Interviewer: The target is a bacterial YwbE family protein: MKNEYRKNIKPGMEVEIVLKKDQATGKLTNGIVKAILTSSLHHSRGIKVKLDDGQVGRVQKILTDEIGNPLED

The starting antibody Fv, numbered sequentially along its heavy (HC) and light (LC) chains, is: VH: EVQLVESGGGLVRPGRSLRLSCTVSGFTISEYGVSWVRQAPGKGLEWISFIGTFKGVVTKEYAASVKGRFTISRDDSKNIAYLQMNSLKTEDTAVYYCTRDEILTDDDSLWIRIEVWGQGTTVTVSS VL: DIQMTQSPSSLSASVGDRVTITCRTSQDIEDDLAWYQQKPGKAPKLLIFDADDLQTGVPSRFSGSGSGTVFTLTISSLQPEDFAAYYCQQYDRFPLTFGQGTRLEIK

A model of the two together, with the target as the first chain:
Amino acid sequence: MKNEYRKNIKPGMEVEIVLKKDQATGKLTNGIVKAILTSSLHHSRGIKVKLDDGQVGRVQKILTDEIGNPLED
Amino acid sequence: EVQLVESGGGLVRPGRSLRLSCTVSGFTISEYGVSWVRQAPGKGLEWISFIGTFKGVVTKEYAASVKGRFTISRDDSKNIAYLQMNSLKTEDTAVYYCTRDEILTDDDSLWIRIEVWGQGTTVTVSS
Amino acid sequence: DIQMTQSPSSLSASVGDRVTITCRTSQDIEDDLAWYQQKPGKAPKLLIFDADDLQTGVPSRFSGSGSGTVFTLTISSLQPEDFAAYYCQQYDRFPLTFGQGTRLEIK
């Protein structure tokens, strides 16, 4: 899954994240990545990011790929 | 290049006041949180205070052990945080560290993660 | 406040040993847990955050696991420079709280 690898997520990308308060429901929140908060190259729960609006969560889906990028690895 | 340097420690008598400074470089203080963490001689670590911006508002937190006696503040133009310590007690004797904190939120709540530590300044409160 | 209890309080081991330190919390903190190493006269050094995320520059012999209320720090092959105190710390909510520490002594 692309969202589990740090290299696939850059500031400026649009993503869906799971917020701490939404862990039990799995509700997703859209936003633009401002910073990467995961140090490891891979994380099985998804790369943790801070969005432009300051909210923090683990990436579940990368929406930038929907702008014409191939759906691979 | 990220650094925090504490200063202002010393020997003081109980009941007196002391102000610690945390001078930061390599980052803009208003973009992060700053905490003070202390360690009494031979003891473990105790977080005591935090200052940061949450939803555009400067937010401060204190541990129960210091609330009402200690005041955290910052001067954004100088990149300095302060800890004003009033009514000092012998149990306040410790090494005091300032820290740079990542500010975390889900829009409803604020929490922080300590990322960078200063080297500490020693405060001794003794009669 | 969330109480943090480390076990053991002290530990002696030889170079090359596998060492495990446990941290138990009084309330569920999800994965908002950090591990620090502190050598005498020095500030704490962050080893692991988010329970299992290894900080940049920390040797891969260090690892963390757990979630909820039980967490472990493991050193897979103890080195002489690993002689230190180790602390767990929760940052799920204020006030931030630390475990009482574990002193690791090299035989």
């Amino acid at each position: 899954m692309k969202n589990e690898y740090r290299k696939n997520i850059k500031p400026g990308m649009e993503v869906e994240i799971v917020l701490k308060k939404d862990q039990a429901t799995g509700k997703l929140t859209n936003g633009i990545v401002k910073a990467i908060l995961t140090s490891s190259l891979h994380h099985s729960r998804g790369i943790k990011v801070k969005l432009d609006d300051g909210q923090v969560g683990r990436v579940q889906k990368i929406l930038t790929d929907e702008i014409g990028n191939p759906l691979e690895d | 290049e990220v650094q925090l340097v504490e200063s202002g420690g010393g020997l003081v008598r109980p009941g007196r006041s002391l102000r610690l400074s945390c001078t930061v470089s390599g980052f803009t203080i208003s973009e992060y949180g700053v905490s003070w963490v202390r360690q009494a001689p031979g003891k473990g670590l105790e977080w005591i205070s935090f200052i940061g911006t949450f939803k555009g508002v400067v937010t401060k937190e204190y541990a129960a052990s210091v609330k009402g006696r200690f005041t955290i503040s910052r001067d954004d133009s100088k990149n300095i945080a302060y800890l004003q310590m009033n009514s000092l007690k012998t149990e306040d004797t410790a090494v005091y560290y300032c820290t740079r904190d990542e500010i975390l939120t889900d829009d409803d709540s604020l929490w922080i993660r300590i990322e960078v530590w200063g080297q500490g300044t020693t405060v001794t409160v003794s009669s | 406040d969330i109480q943090m209890t480390q076990s053991p309080s002290s530990l002696s081991a030889s170079v090359g040993d596998r060492v495990t330190i446990t941290c138990r919390t009084s309330q569920d903190i999800e994965d908002d847990l950090a591990w620090y190493q502190q050598k005498p006269g020095k500030a704490p050094k962050l080893l692991i955050f988010d329970a299992d995320d290894l900080q940049t520059g920390v040797p891969s012999r260090f690892s963390g696991s757990g979630s909820g209320t039980v967490f472990t720090l493991t050193i897979s092959s103890l080195q002489p420079e690993d002689f230190a105190a180790y602390y767990c710390q929760q940052y799920d909510r204020f006030p931030l709280t630390f475990g009482q520490g574990t002193r690791l002594e090299i035989k």

Designer: Every structure and binding outcome here is computed rather than measured.

Interviewer: Is the mutant with HC L104F, HC D107Y and LC Q55H a weaker or stronger partner?

Designer: Weaker, by prediction. Originally, HC Leu104 rests on target Val56 and HC Asp107 on target Gln55, while LC Gln55 grazes target Ser39. Two aromatic rings may crowd that strand, but the mutant has no reliable modelled placement.

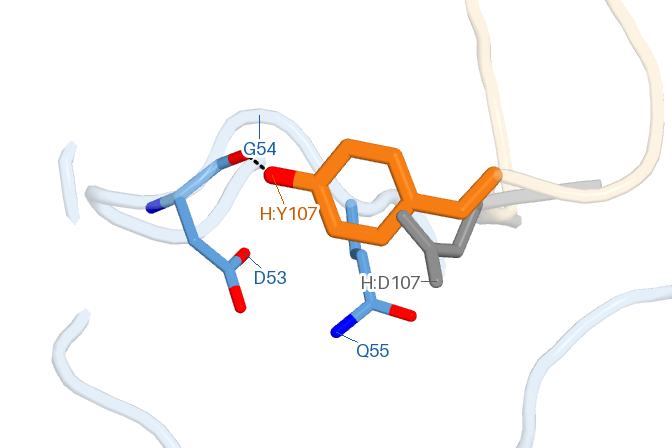
HC D107Y near target Asp53, Gly54 and Gln55, with the old side chain gray, the new one orange and target residues blue. These views use one predicted model apiece and draw its polar contacts as dashes; some don't hold up in repeat predictions, and the text doesn't count them.

Interviewer: Should HC I103V with LC D52Y be avoided?

Designer: Yes, predicted binding drops. HC Ile103 hydrogen-bonds to target Lys50 through its backbone, which valine could also do. LC Asp52 bonds to target His43 and forms a salt bridge with Arg45. Losing that charge is a plausible cause, though the new pose is uncertain.

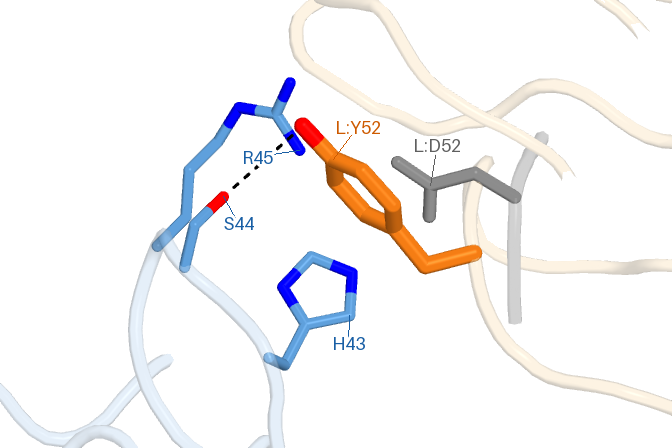
LC D52Y beside target His43, Ser44 and Arg45.

Interviewer: How would you classify HC D108N with LC D31L and T56V?

Designer: As affinity-reducing in the model. The swaps remove acids that pair HC Asp108 with target Lys21 and LC Asp31 with target Arg45 and Arg58, plus the LC Thr56 hydroxyl that bonds to target Ser39. Without a dependable pose, I can't apportion the loss.

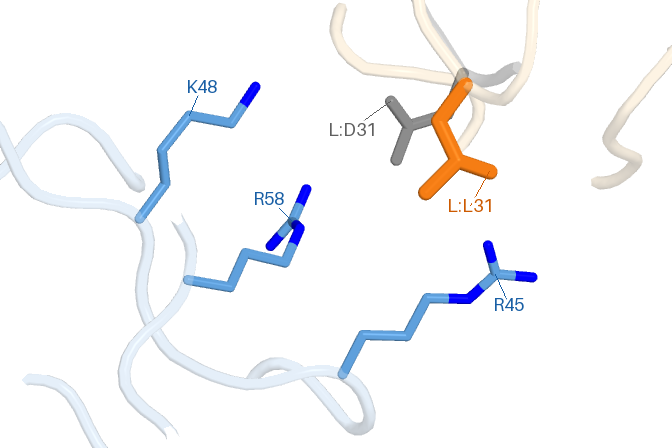
LC D31L with target Arg45, Lys48 and Arg58.

Interviewer: Do HC D106L and LC D92E make a better binder?

Designer: No, a far worse one is predicted. HC Asp106 lies against target Leu19 and Lys21 and hydrogen-bonds to the latter's backbone, which a leucine side chain cannot do. LC Asp92 holds target Lys20, and glutamate keeps the charge but lengthens the reach. The new contacts are unresolved.

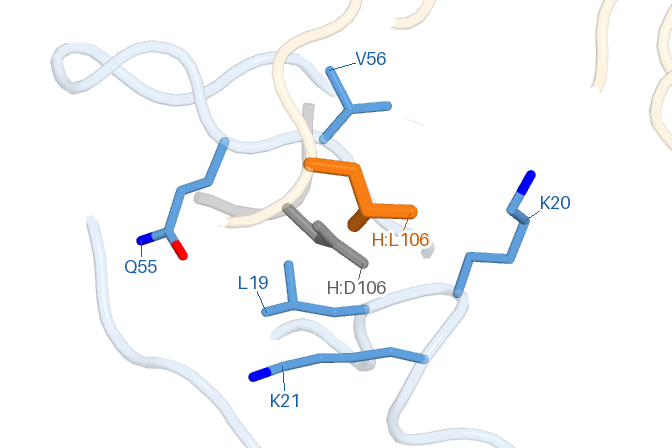
HC D106L near target Leu19, Lys20 and Lys21.

Interviewer: Is the partner weaker or stronger with HC T105A and LC D32E?

Designer: Stronger, the model suggests, so this becomes the best design so far. HC Ala105 gives up threonine's contact with target Gly54 but keeps the backbone bond to Val56. HC Phe54 now settles on that glycine, and HC Asp107 gains a backbone bond to target Gln55, though HC Asp106 loses its bond to target Lys21. The longer LC Glu32 switches its salt bridge from target Lys20 to Lys48. Either swap could be responsible.

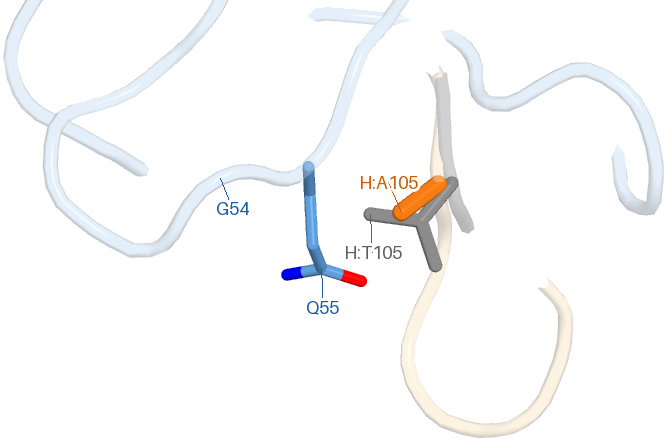
HC T105A beside target Gly54 and Gln55.

Interviewer: Building on that, should LC D53G with T56I be avoided?

Designer: Yes, computed binding falls sharply. LC Asp53 and Thr56 hydrogen-bond to the target's Ser39–Ser40 loop. Glycine merely brushes target His43, isoleucine touches Ser39 without bonding, and LC Leu54 loses its backbone bond there too. These serines seem to need polar partners.

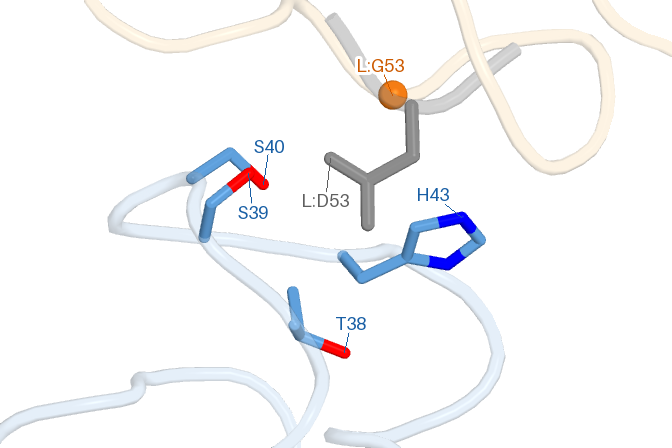
LC D53G with target Ser39, Ser40 and His43.

Interviewer: Is HC A105N with LC F49M affinity-enhancing, affinity-reducing or neutral?

Designer: Affinity-reducing, as modelled. HC Asn105 adds a bond to the backbone of target Gly54, but HC Phe54 leaves that glycine and HC Asp107 loses its bond to target Gln55. Target Ser39 loses both the LC Phe49 contact and the LC Leu54 bond. One new hydrogen bond apparently doesn't cover those losses.

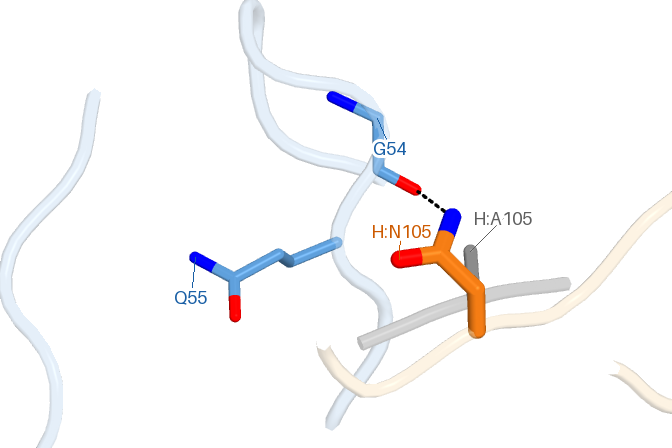
HC A105N near target Gly54 and Gln55.

Interviewer: Do HC E102I and L104F improve the binder?

Designer: No, it is predicted to be much worse. HC Glu102 leans on target Leu37 and pairs with Lys50, whereas isoleucine makes no lasting contact. HC Phe104 reaches both Leu37 and Val56 on the target, but bonds to its Gln55 and Ser39 disappear elsewhere. Extra hydrophobic contact seems a poor substitute for these polar links.

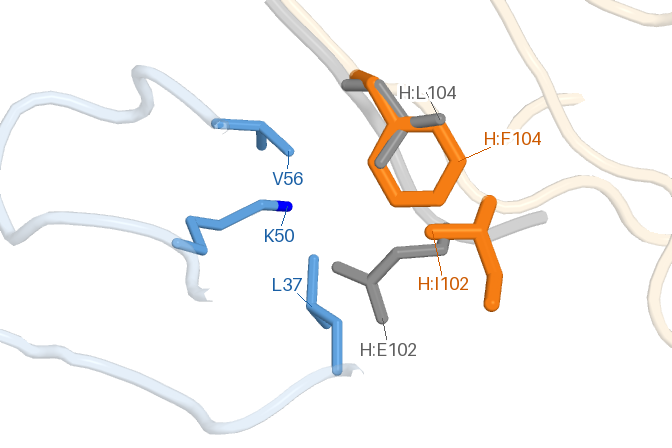
HC E102I and L104F with target Leu37, Lys50 and Val56.

Interviewer: Does HC F54N with LC D52W give a weaker or stronger partner?

Designer: Far weaker, by prediction. HC Asn54 fails to keep phenylalanine's contact with target Gly54. LC Trp52 lies against target His43 and still bonds to it, but forfeits the Arg45 salt bridge. LC Glu30 picks up that arginine, evidently without making up the difference.

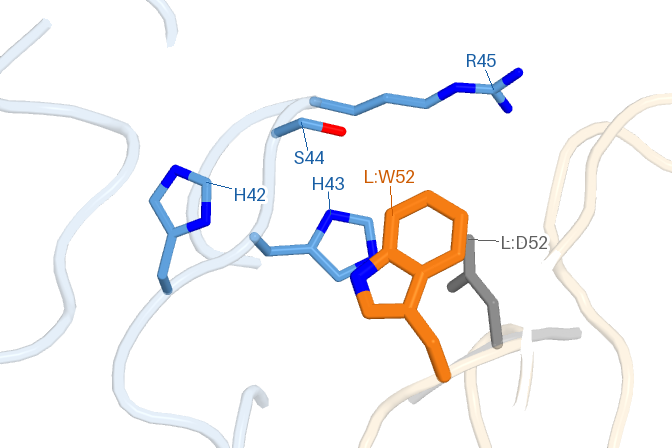
LC D52W beside target His42, His43 and Arg45.

Interviewer: Should one steer clear of HC A105L with LC D53Q?

Designer: Yes, expected binding drops steeply. HC Ala105 sits backbone to backbone with target Val56, where leucine may be too bulky. Glutamine may not reproduce the bonds from LC Asp53 to target Ser39 and Ser40. Both are inferences, since no trustworthy pose emerges.

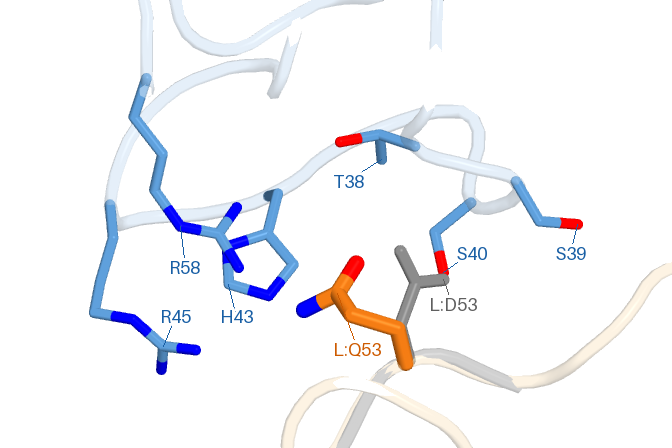
LC D53Q, laid onto the earlier design's pose, near target Ser39, Ser40 and His43.

Interviewer: How does HC W111Y with LC E32D classify?

Designer: As strongly affinity-reducing in the model. HC Tyr111 rests on target Lys20 as tryptophan does. LC Asp32 turns from target Lys48 back to Lys20, which LC Glu30 also touches. Close contact is lost between LC Asp50 and target Lys48, and between HC Phe54 and target Gly54. Glutamate's reach may matter, but so may the larger ring.

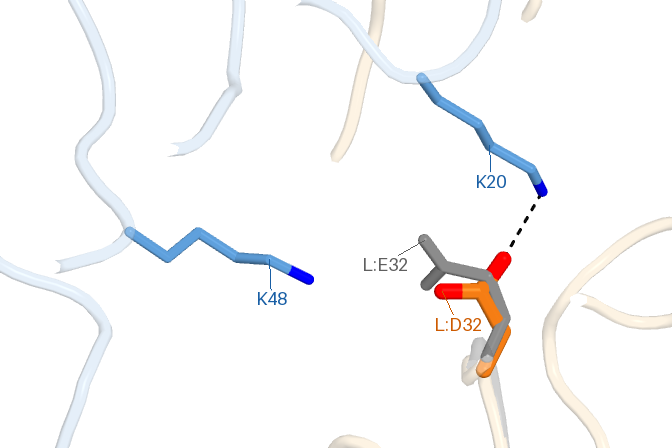
LC E32D with target Lys20 and Lys48.

Interviewer: Do HC A105L and LC D92Q make it a better binder?

Designer: No, the prediction is far worse. Neutral glutamine cannot keep the salt bridge from LC Asp92 to target Lys20, and leucine again adds bulk where HC Ala105 bonds to target Val56. The model can't place this mutant reliably, so the cause stays open.

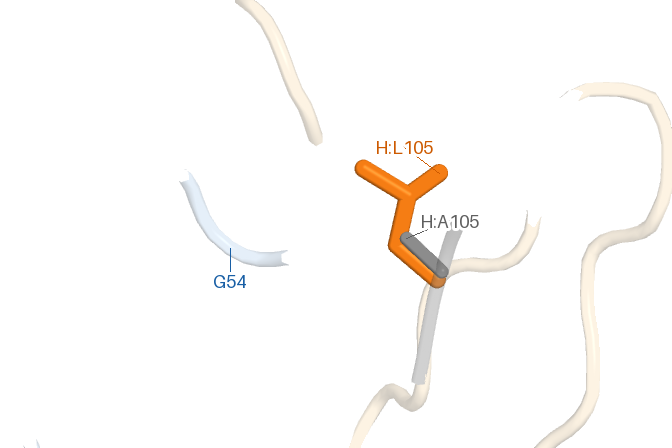
HC A105L beside target Gly54.

Interviewer: Is the mutant with HC F54Y, LC E30K and LC L54Q weaker or stronger?

Designer: Stronger, as computed, and all three swaps join the best design so far. HC Tyr54 keeps a ring on target Gly54, and LC Gln54 keeps the backbone bond to target Ser39. LC Glu30 only skims target Lys20 and Gln23, whereas LC Lys30 lies against Lys20 despite their like charges. These contacts don't clearly explain the gain.

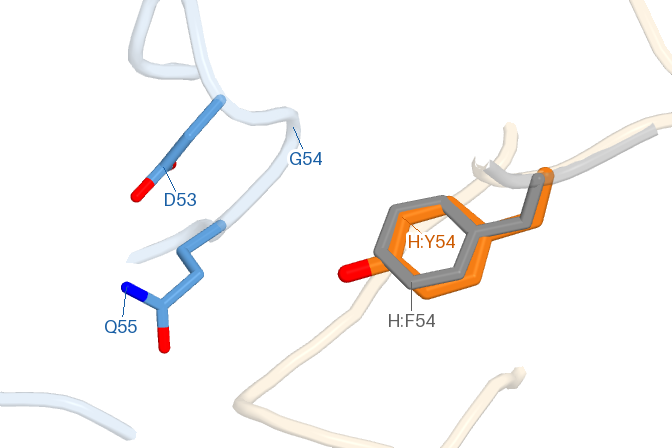
HC F54Y near target Asp53, Gly54 and Gln55.

Interviewer: Should LC D31H with Q54N be avoided?

Designer: No, the pair boosts predicted binding and is carried forward. LC His31 trades aspartate's salt bridges with target Arg45 and Arg58 for close contact with Arg45. LC Asp50 gains a backbone bond to that arginine, and LC Asn54 preserves the bond to target Ser39. A better fit may outweigh the lost charge, even with HC Arg113 now near the similarly positive target Lys48, but neither swap is tested alone.

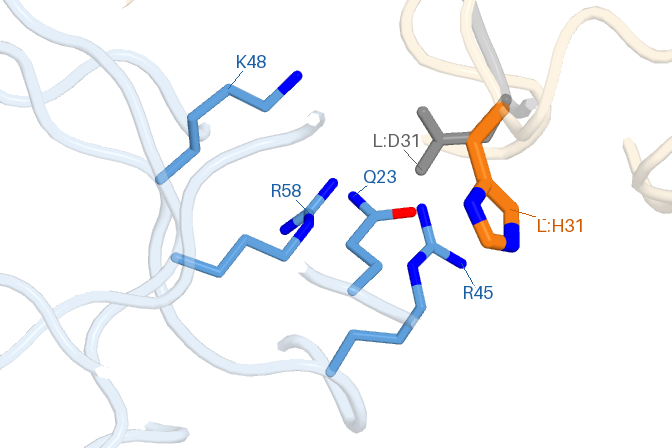
LC D31H with target Gln23, Arg45, Lys48 and Arg58.

Interviewer: How would you classify HC K55N and A105M with LC H31Y?

Designer: As greatly affinity-reducing, by prediction. Beforehand, HC Lys55 hardly reaches target Asp53, HC Ala105 bonds to target Val56, and LC His31 rests on target Arg45. Crowding by methionine would fit the other results at HC 105, but three swaps and an uncertain pose leave that unproven.

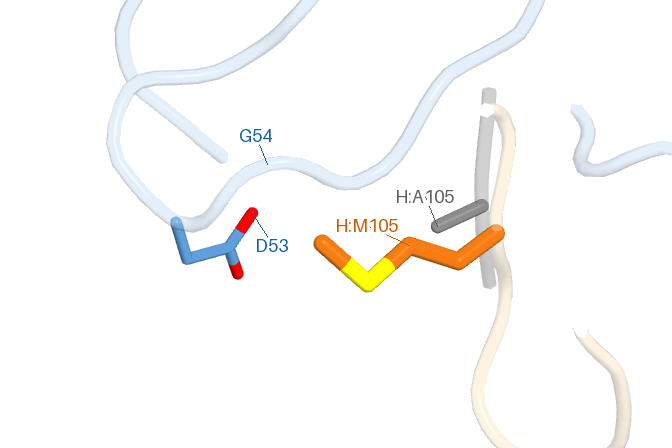
HC A105M beside target Asp53 and Gly54.

Interviewer: Does HC D107N with LC E32T and D92S make a better binder?

Designer: No, a much worse one is expected. HC Asp107, LC Glu32 and LC Asp92 pair with target Lys21, Lys48 and Lys20, respectively. Neutralizing all three probably removes much of the attraction to this basic surface, though the new arrangement is undetermined.

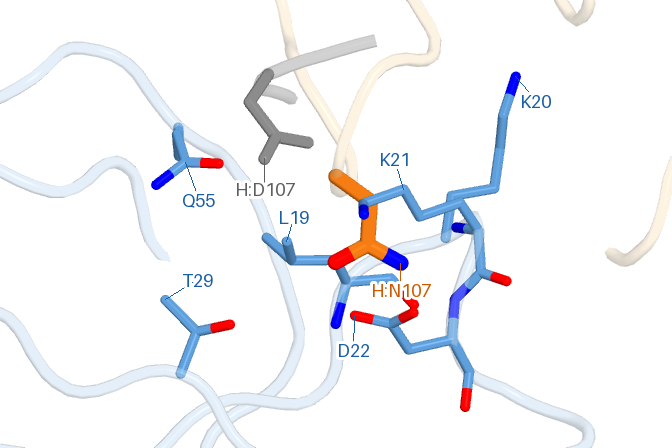
HC D107N, laid onto the earlier design's pose, near target Lys20, Lys21 and Gln55.

Interviewer: Which design is best overall?

Designer: The one carrying HC F54Y and T105A with LC E30K, D31H, D32E and L54N. It is predicted to bind far better than the start, and its interface is modelled with confidence: VH: EVQLVESGGGLVRPGRSLRLSCTVSGFTISEYGVSWVRQAPGKGLEWISFIGTYKGVVTKEYAASVKGRFTISRDDSKNIAYLQMNSLKTEDTAVYYCTRDEILADDDSLWIRIEVWGQGTTVTVSS VL: DIQMTQSPSSLSASVGDRVTITCRTSQDIKHELAWYQQKPGKAPKLLIFDADDNQTGVPSRFSGSGSGTVFTLTISSLQPEDFAAYYCQQYDRFPLTFGQGTRLEIK

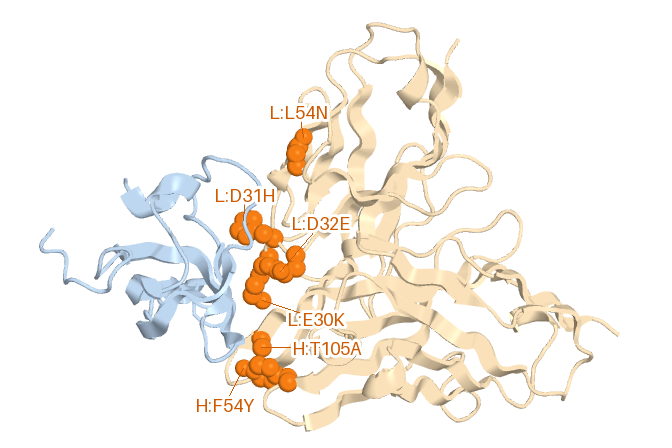
The final complex, with the target pale blue, the binder pale orange and side chains that differ from the start as orange spheres.

Interviewer: What does this target want from a binder?

Designer: The predictions favor acids facing its lysines and arginines: HC Glu102 for Lys50, HC Asp107 and Asp108 for Lys21, LC Asp92 for Lys20, LC Glu32 and Asp50 for Lys48, and LC Asp52 for Arg45. LC Asp50 also covers target Arg58. Not every salt bridge is essential, since the best design has histidine at LC 31.

Along the target's Gly54–Val56 strand, they favor a small alanine at HC 105, an aromatic ring at HC 54 and leucine at HC 104. The target's serine loop suits LC Asp53 and Thr56 as hydrogen-bond partners, with LC Phe49 alongside, while HC Asp106 and Trp111 cover its Leu19–Lys21 loop.

They disfavor bulk at HC 105, stripping polar groups from the serine contacts, and neutralizing several acids together. Because every mutant combines swaps, each single-position preference remains an inference.